Reading the interface between a nanobody and a DUF6841 protein

The target, a DUF6841 domain-containing protein from Sphaerotilaceae (possibly one domain of it): MSLQEVQHFFERYEAAFNALDGDAVADLWHSPSGIAHDHDGVGAVTWWADEAPMRANHLALCDIYRKAGFHRTVGRLVDHHDLGLNQSTALMDWTIERQDGSTLQRFHTHYHLMRGAAGPKVLMCAAYEENIAEMKNHAAE

The starting nanobody: QVQLQESGGGLVQAGGSLRLSCAASGSYFIGATMGWYRQAPGKQREFVAISQDESTEYAGSVKGRFTISRDNAKNTVYLQMNSLEPEDTAVYYCNVRISNLNYWGQGTQVTVSA

Structure prediction before any mutation:
Amino acid sequence: MSLQEVQHFFERYEAAFNALDGDAVADLWHSPSGIAHDHDGVGAVTWWADEAPMRANHLALCDIYRKAGFHRTVGRLVDHHDLGLNQSTALMDWTIERQDGSTLQRFHTHYHLMRGAAGPKVLMCAAYEENIAEMKNHAAE
Amino acid sequence: QVQLQESGGGLVQAGGSLRLSCAASGSYFIGATMGWYRQAPGKQREFVAISQDESTEYAGSVKGRFTISRDNAKNTVYLQMNSLEPEDTAVYYCNVRISNLNYWGQGTQVTVSA
């Protein structure tokens, strides 16, 4: 996928999160899809073989962010690699702000995007530990 | 805020059984990965079991002896531990993951005496 297509996808992704619309977020994920985790030195995989659990996860995430004081998020595309016509990887830098402008969370996420029949969606992402001391917040990662 | 409350640890003789429980609160967890990890003194935390949707996965060292289950209505994950061995002695931690969010319980001690 081109840089322009990847940027447009993450504009939609950012807008869905800024609305705290868990259904809109879930619509931007494939079924099946998943997350590779690497937190606190422990690796794990979350894999949703079915649409309903994946959707439930994104609804829960938006509910948690709402309760945690999420005001807005800003994403910056750090890097991308085209993987043929219908796939790309992307590294995103996310900043989540509270209403007072303080940082709720800042983190990077690596995404595998795939264009299917319904357009580009997240197939998998990597949530990983970073050597950023201000981002050691297990409750709001 | 997601909160985790573990229970069911203790002292047991080799060959015995224990059942650990972890109650999660603060959200709906149907799409969450829930699991158990353990850490013996001086060792790294290691994977024990994971429940995700209707799927389960076990560390090779506990497969056939331990059973993970969950009650989504109670937001609770269980670890049934049978045929316990002294090598199973560790602090057992509940883990819940919702997307990039990762929550750990405080741990419950399991001690298996010879």

The target's site combines helical residues, including Asn57, Leu61 and Ile64, with strand residues, including His37, Thr46 and Trp48. Numbering runs sequentially along each chain, without an antibody scheme. All structures and binding effects here are computed and would need testing in the laboratory.

Each variant is built on and compared with the incumbent, the best design so far. Mutated residues are the binder's, and their contact partners are the target's.

Problem. In CDR3, Ser99 hydrogen-bonds to Asn57 and touches Leu61, while Asn100 only grazes the target. If the budget covers only improvements, does Ser99→Phe/Asn100→Phe qualify?

Solution. It doesn't; predicted binding falls. Phe99 reaches Trp29, Ile35 and His58, and Phe100 meets Phe107 and Ala127, but serine's side-chain hydrogen bond is gone. Two rings may crowd this space.

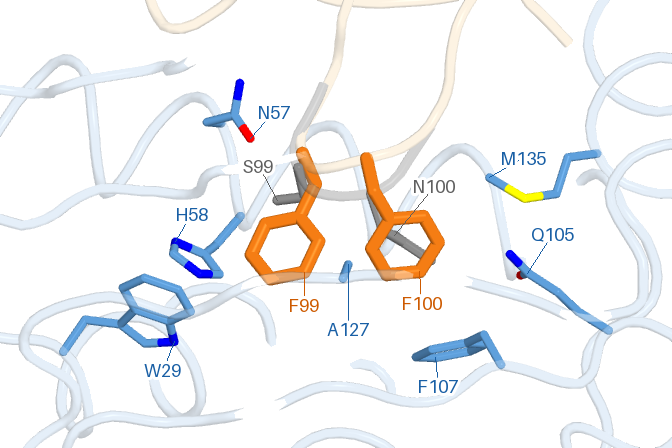
Ser99→Phe/Asn100→Phe near Trp29, Asn57 and Phe107, with old side chains gray, new ones orange and target residues blue. Throughout, dashed lines are the polar contacts of just the one model drawn; the text counts only contacts that most of the models share.

Problem. Arg97 touches His37; Ile98 lies against Ala60, Leu61 and Ile64; Tyr103 meets Ala139. Arg97→Pro/Ile98→Val/Tyr103→Lys: keep or toss?

Solution. Toss; modelled binding worsens. Val98 keeps its partners, but Pro97 and Lys103 scarcely reach the target, and the pose shifts. Proline may distort CDR3, though the mutations cannot be separated.

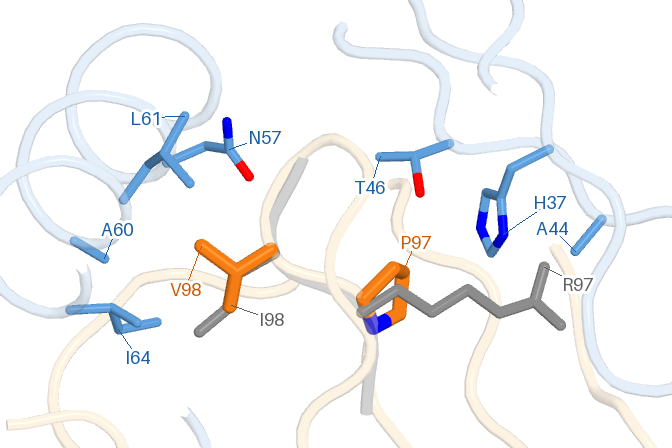
Arg97→Pro and Ile98→Val with His37, Leu61 and Ile64.

Problem. Tyr103 rests on Ala139. Does Tyr103→Phe push affinity up or down?

Solution. Neither, the prediction suggests. Phe103 contacts Ile64 instead, so the hydroxyl seems dispensable.

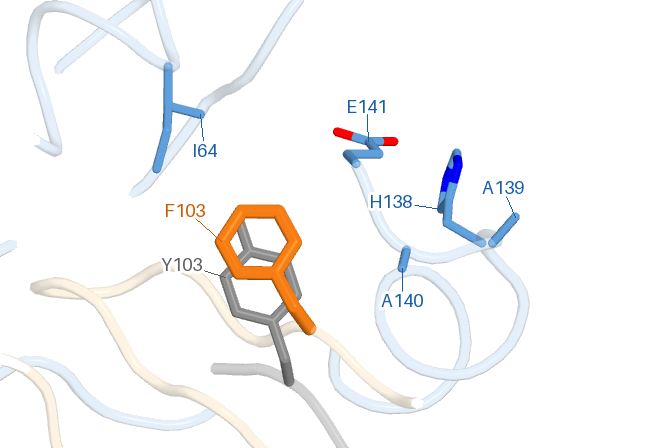
Tyr103→Phe with Ile64 and Ala139.

Problem. Tyr28 in CDR1 brushes Ala60, and Tyr103 touches Ala139. Does Tyr28→Arg/Tyr103→Pro leave binding unchanged?

Solution. No, computed binding drops. Arg28 remains peripheral, and Pro103 has no lasting contact. Losing the ring at 103 or constraining the backbone could be responsible.

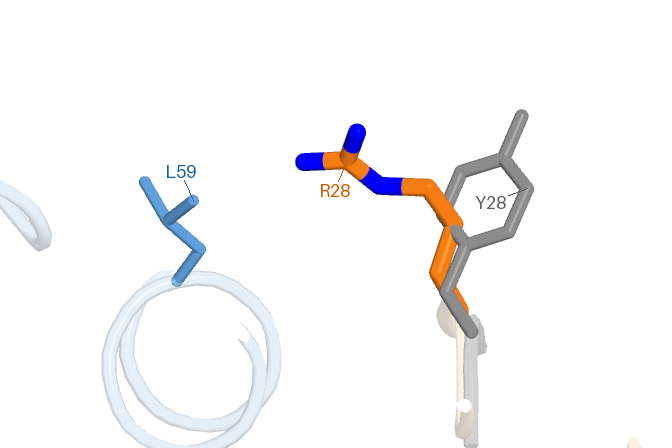
Tyr28→Arg with Leu59.

Problem. Asn102 sits against His39. Is Asn102→Ser an upgrade or a downgrade?

Solution. Neither; it is a predicted sideways move, and the incumbent stays. Serine also meets His39, so a smaller polar group apparently suffices.

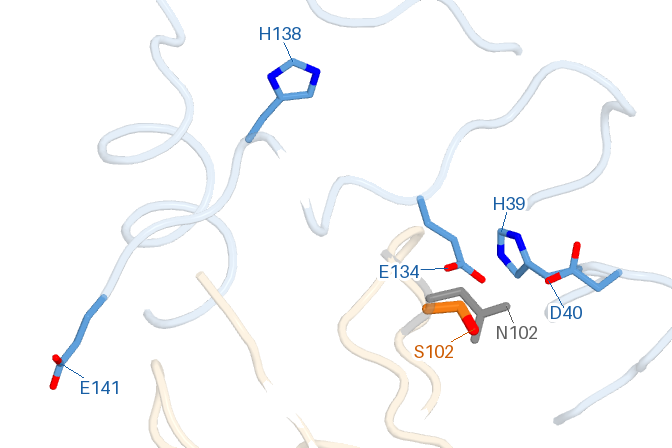
Asn102→Ser with His39 and Asp40.

Problem. Leu101 contacts Leu61 and Ile64. Does Leu101→Ile earn a place among the improvements?

Solution. It doesn't; expected binding declines. Ile101 keeps Leu61 but loses Ile64, as does the binder's Ser27. Branching nearer the backbone probably fits this hydrophobic patch less well.

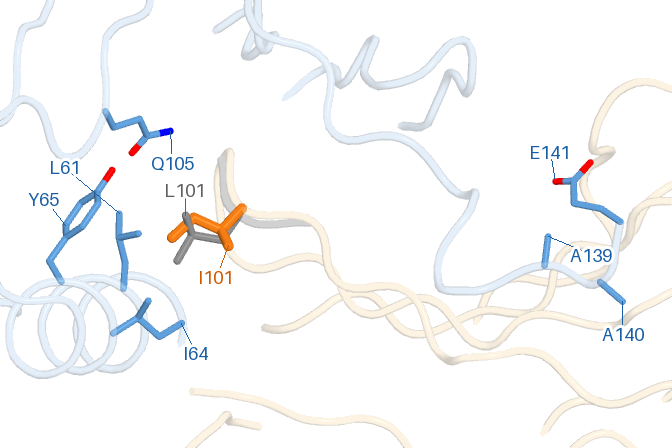
Leu101→Ile with Leu61, Ile64 and Tyr65.

Problem. The backbone of Gly31 in CDR1 hydrogen-bonds to Trp48. Gly31→Asp: keep or toss?

Solution. Toss; predicted binding is far worse. The variant has no reliable pose, so its contacts are unknown. Perhaps this close approach leaves no room for a side chain.

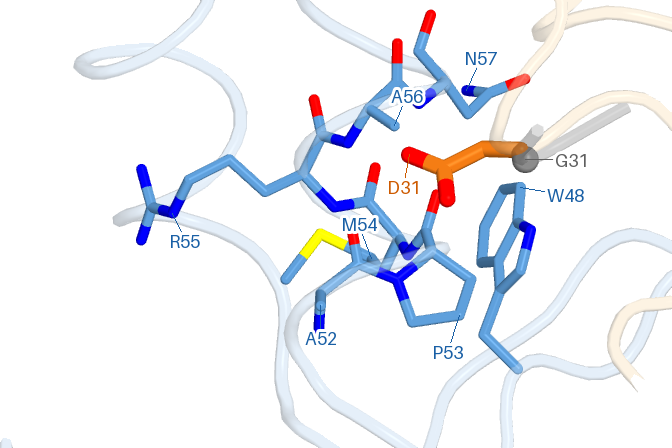
Gly31→Asp, laid onto the earlier design's pose, with Trp48 and Asn57.

Problem. Ser27 touches Ile64, and Ser99 bonds to Asn57. Which way does Ser27→Phe/Ser99→His move affinity?

Solution. Sharply down, by prediction. His99 hydrogen-bonds to Asn57 and His58, but Phe27 merely skims Ala60. The pose moves, and the binder's Gly31 loses Trp48. Added bulk at either position may displace the loops.

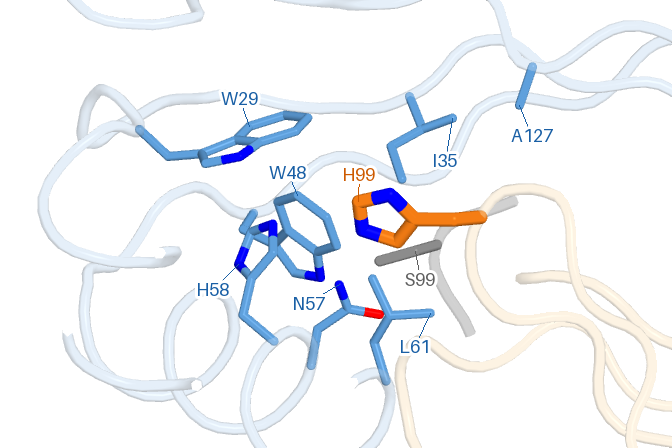
Ser99→His with Trp29, Asn57 and His58.

Problem. Ser99 bonds to Asn57 through both side chain and backbone. Does Ser99→Thr leave binding unchanged?

Solution. Yes, modelled binding is about the same. Threonine keeps the backbone bond, gives up the side-chain one, and adds contact with Trp48 and His58. Gains and losses plausibly cancel.

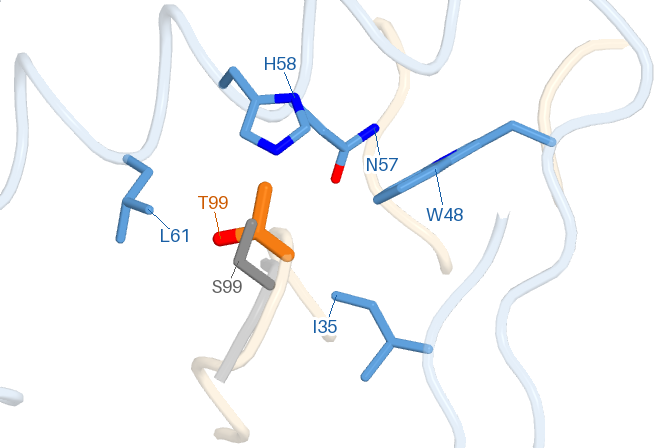
Ser99→Thr with Trp48, Asn57 and His58.

Problem. Ile98 lies along the target's helix, Ser99 bonds to Asn57, and Asn100 is loosely engaged. Is Ile98→Val/Ser99→Thr/Asn100→Val an upgrade or a downgrade?

Solution. Neither, as computed, so the starting design remains the incumbent. The pose shifts, but Val98 retains the helix, Thr99 behaves as before, and Val100 meets Ala127. Compact branched residues seem tolerated here.

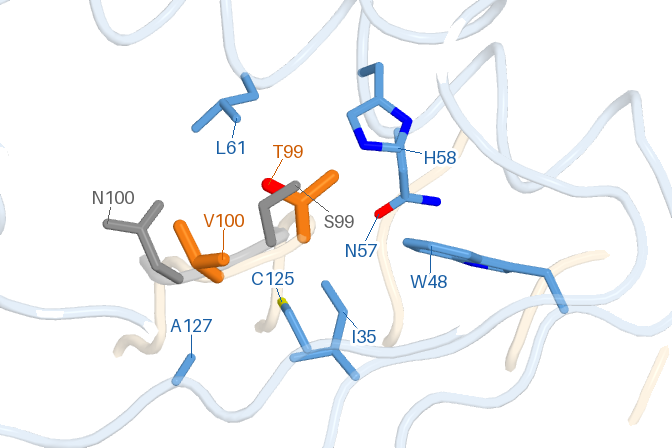
Ser99→Thr and Asn100→Val with Asn57, Leu61 and Ala127.

Problem. Asn100 grazes Tyr65 and Phe107, while Leu101 contacts Leu61 and Ile64. With funds only for better binders, does Asn100→Leu/Leu101→Phe qualify?

Solution. It doesn't; predicted binding falls steeply. Leu100 touches Phe107, Ala127 and Met135, and Phe101 extends to Tyr65 and Ala139. However, the binder's Ser99 loses its side-chain bond to Asn57. The extra bulk may unseat CDR3.

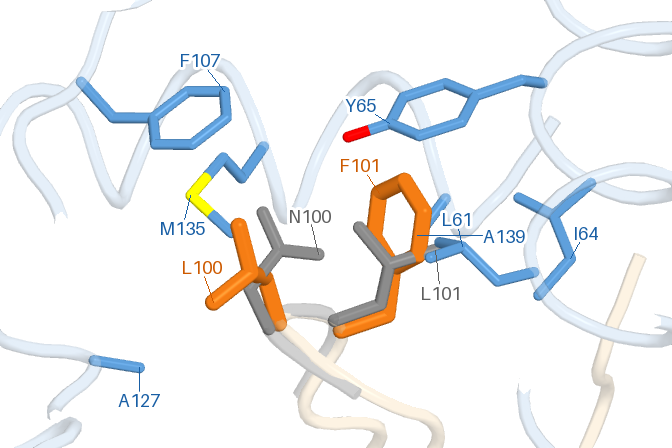
Asn100→Leu/Leu101→Phe with Leu61, Tyr65, Phe107 and Met135.

Problem. Asp53 in CDR2 touches the target's Pro53 and lies near its Asp50. Asp53→Val: keep or toss?

Solution. Keep; predicted binding improves, making this the incumbent. Valine retains the Pro53 contact, and the binder's Arg97 and Ser99 gain hydrogen bonds. The likely benefit is removing repulsion between neighbouring negative charges while giving proline a nonpolar partner.

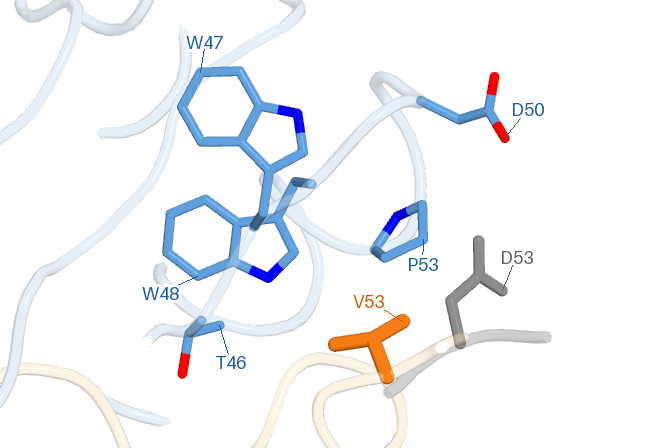
Asp53→Val with the target's Asp50 and Pro53.

Problem. Thr33 hydrogen-bonds to Thr46, Arg97 touches His37 and bonds to Val42's backbone, and Ser99 bonds to Asn57 and His37. Does Thr33→Ser/Arg97→Asn/Ser99→Val raise or lower affinity?

Solution. It raises modelled affinity, and all three mutations join the incumbent. Ser33 keeps Thr46, and Asn97 still touches His37. Val99 nestles among Ile35, His58 and Leu61, preserving the backbone bond to Asn57. A compact hydrophobe plausibly suits that recess, but the credit cannot be divided.

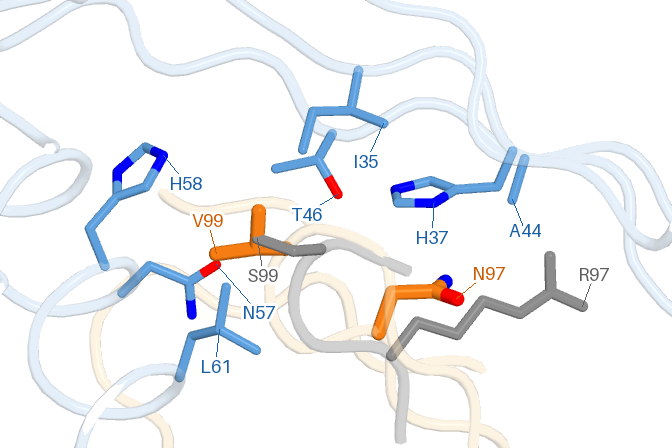
Arg97→Asn and Ser99→Val with Ile35, His37, Asn57 and Leu61.

Problem. Ser33 bonds to Thr46, and Asn100 now bonds to Tyr65. Does Ser33→Asp/Asn100→His leave binding unchanged?

Solution. No, computed binding rises, and this becomes the incumbent. In a shifted pose, Asp33 hydrogen-bonds to Trp48 and Asn57, whose NH groups suit a carboxylate. His100 keeps the Tyr65 bond and sets its ring against Leu61 and Phe107. Either mutation, or both, may contribute.

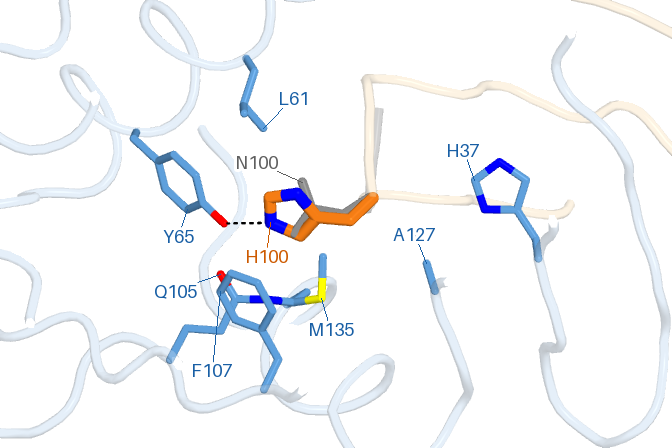
Asn100→His with Leu61, Tyr65 and Phe107.

Problem. Asn97 now hydrogen-bonds to His37 and Thr46, Leu101 contacts Leu61 and Ile64, and Tyr103 meets Ala139. Is Asn97→Val/Leu101→Ile/Tyr103→Phe an upgrade or a downgrade?

Solution. A large predicted downgrade. Val97 forms no hydrogen bonds, Ile101 again loses Ile64, Phe103 moves to Ile64, and the pose changes. Since Tyr103→Phe alone was neutral earlier, suspicion falls on the other two.

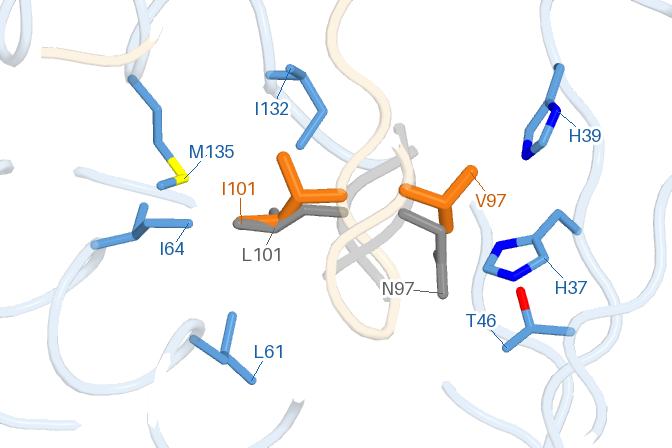
Asn97→Val and Leu101→Ile with His37, Thr46, Leu61 and Ile64.

Problem. Asp33 bonds to Trp48 and Asn57. If only gains are worth paying for, does Asp33→Arg qualify?

Solution. It doesn't; expected binding decreases. Arginine lies against Ala44 and Thr46 in an altered pose. A long hydrogen-bond donor probably cannot replace a short acceptor here.

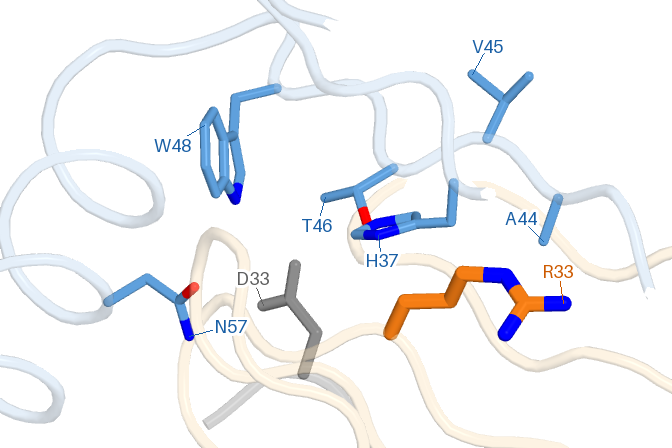
Asp33→Arg with Ala44, Thr46, Trp48 and Asn57.

Problem. Asn97 bonds to His37 and Thr46, and through its backbone to Asn57. Asn97→Arg, restoring the original residue: keep or toss?

Solution. Toss; modelled binding is much worse. Arginine only touches His37, the pose moves, and the binder's Asp33 loses Trp48. This reversal isolates Asn97's value in the incumbent, probably as a short polar anchor.

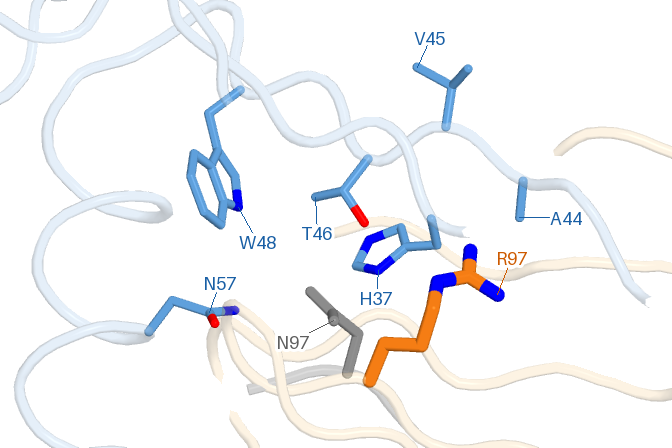
Asn97→Arg with His37, Thr46 and Asn57.

Problem. Asp33 pairs with Trp48 and Asn57. Does Asp33→Tyr push affinity up or down?

Solution. Far down, according to the prediction. Tyrosine touches Ala44, makes neither bond, and the pose shifts. As with arginine, the side chain seems too large for this polar spot.

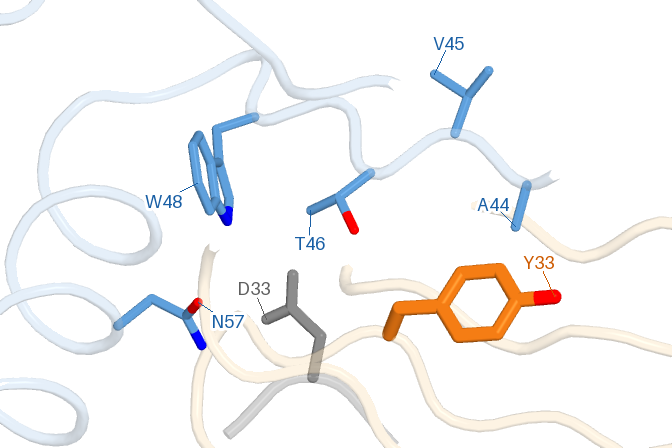
Asp33→Tyr with Ala44, Trp48 and Asn57.

The best design carries Thr33→Asp/Asp53→Val/Arg97→Asn/Ser99→Val/Asn100→His. Its modelled interface is confident, and it is predicted to bind far better than the start.

Its sequence: QVQLQESGGGLVQAGGSLRLSCAASGSYFIGADMGWYRQAPGKQREFVAISQVESTEYAGSVKGRFTISRDNAKNTVYLQMNSLEPEDTAVYYCNVNIVHLNYWGQGTQVTVSA

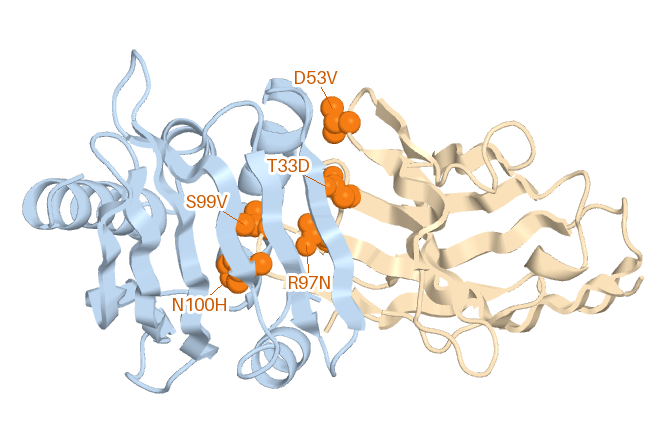
The final complex, target pale blue and binder pale orange, with side chains that differ from the start as orange spheres.

For this target, the predictions favor short polar anchors beside closely fitted hydrophobic residues. The binder's Asp33 accepts hydrogen bonds from the target's Trp48 and Asn57, while the binder's Asn97 engages the target's His37 and Thr46. In CDR3, Ile98, Val99 and Leu101 cover the target's helix around Leu61 and Ile64, and His100 offers a ring that can also bond to the target's Tyr65. Binder position 53 does better nonpolar than acidic beside the target's Asp50 and Pro53, and position 31 is safest left as glycine. Positions 102 and 103 tolerate conservative changes.

The predictions disfavor large residues at binder position 33, arginine at 97 once the polar network has formed, and isoleucine at 101. Variants with a ring at 99 or 101, or a proline in CDR3, also fare worse, although those mutations always come with others. Touching more of the target is no guarantee of better predicted binding.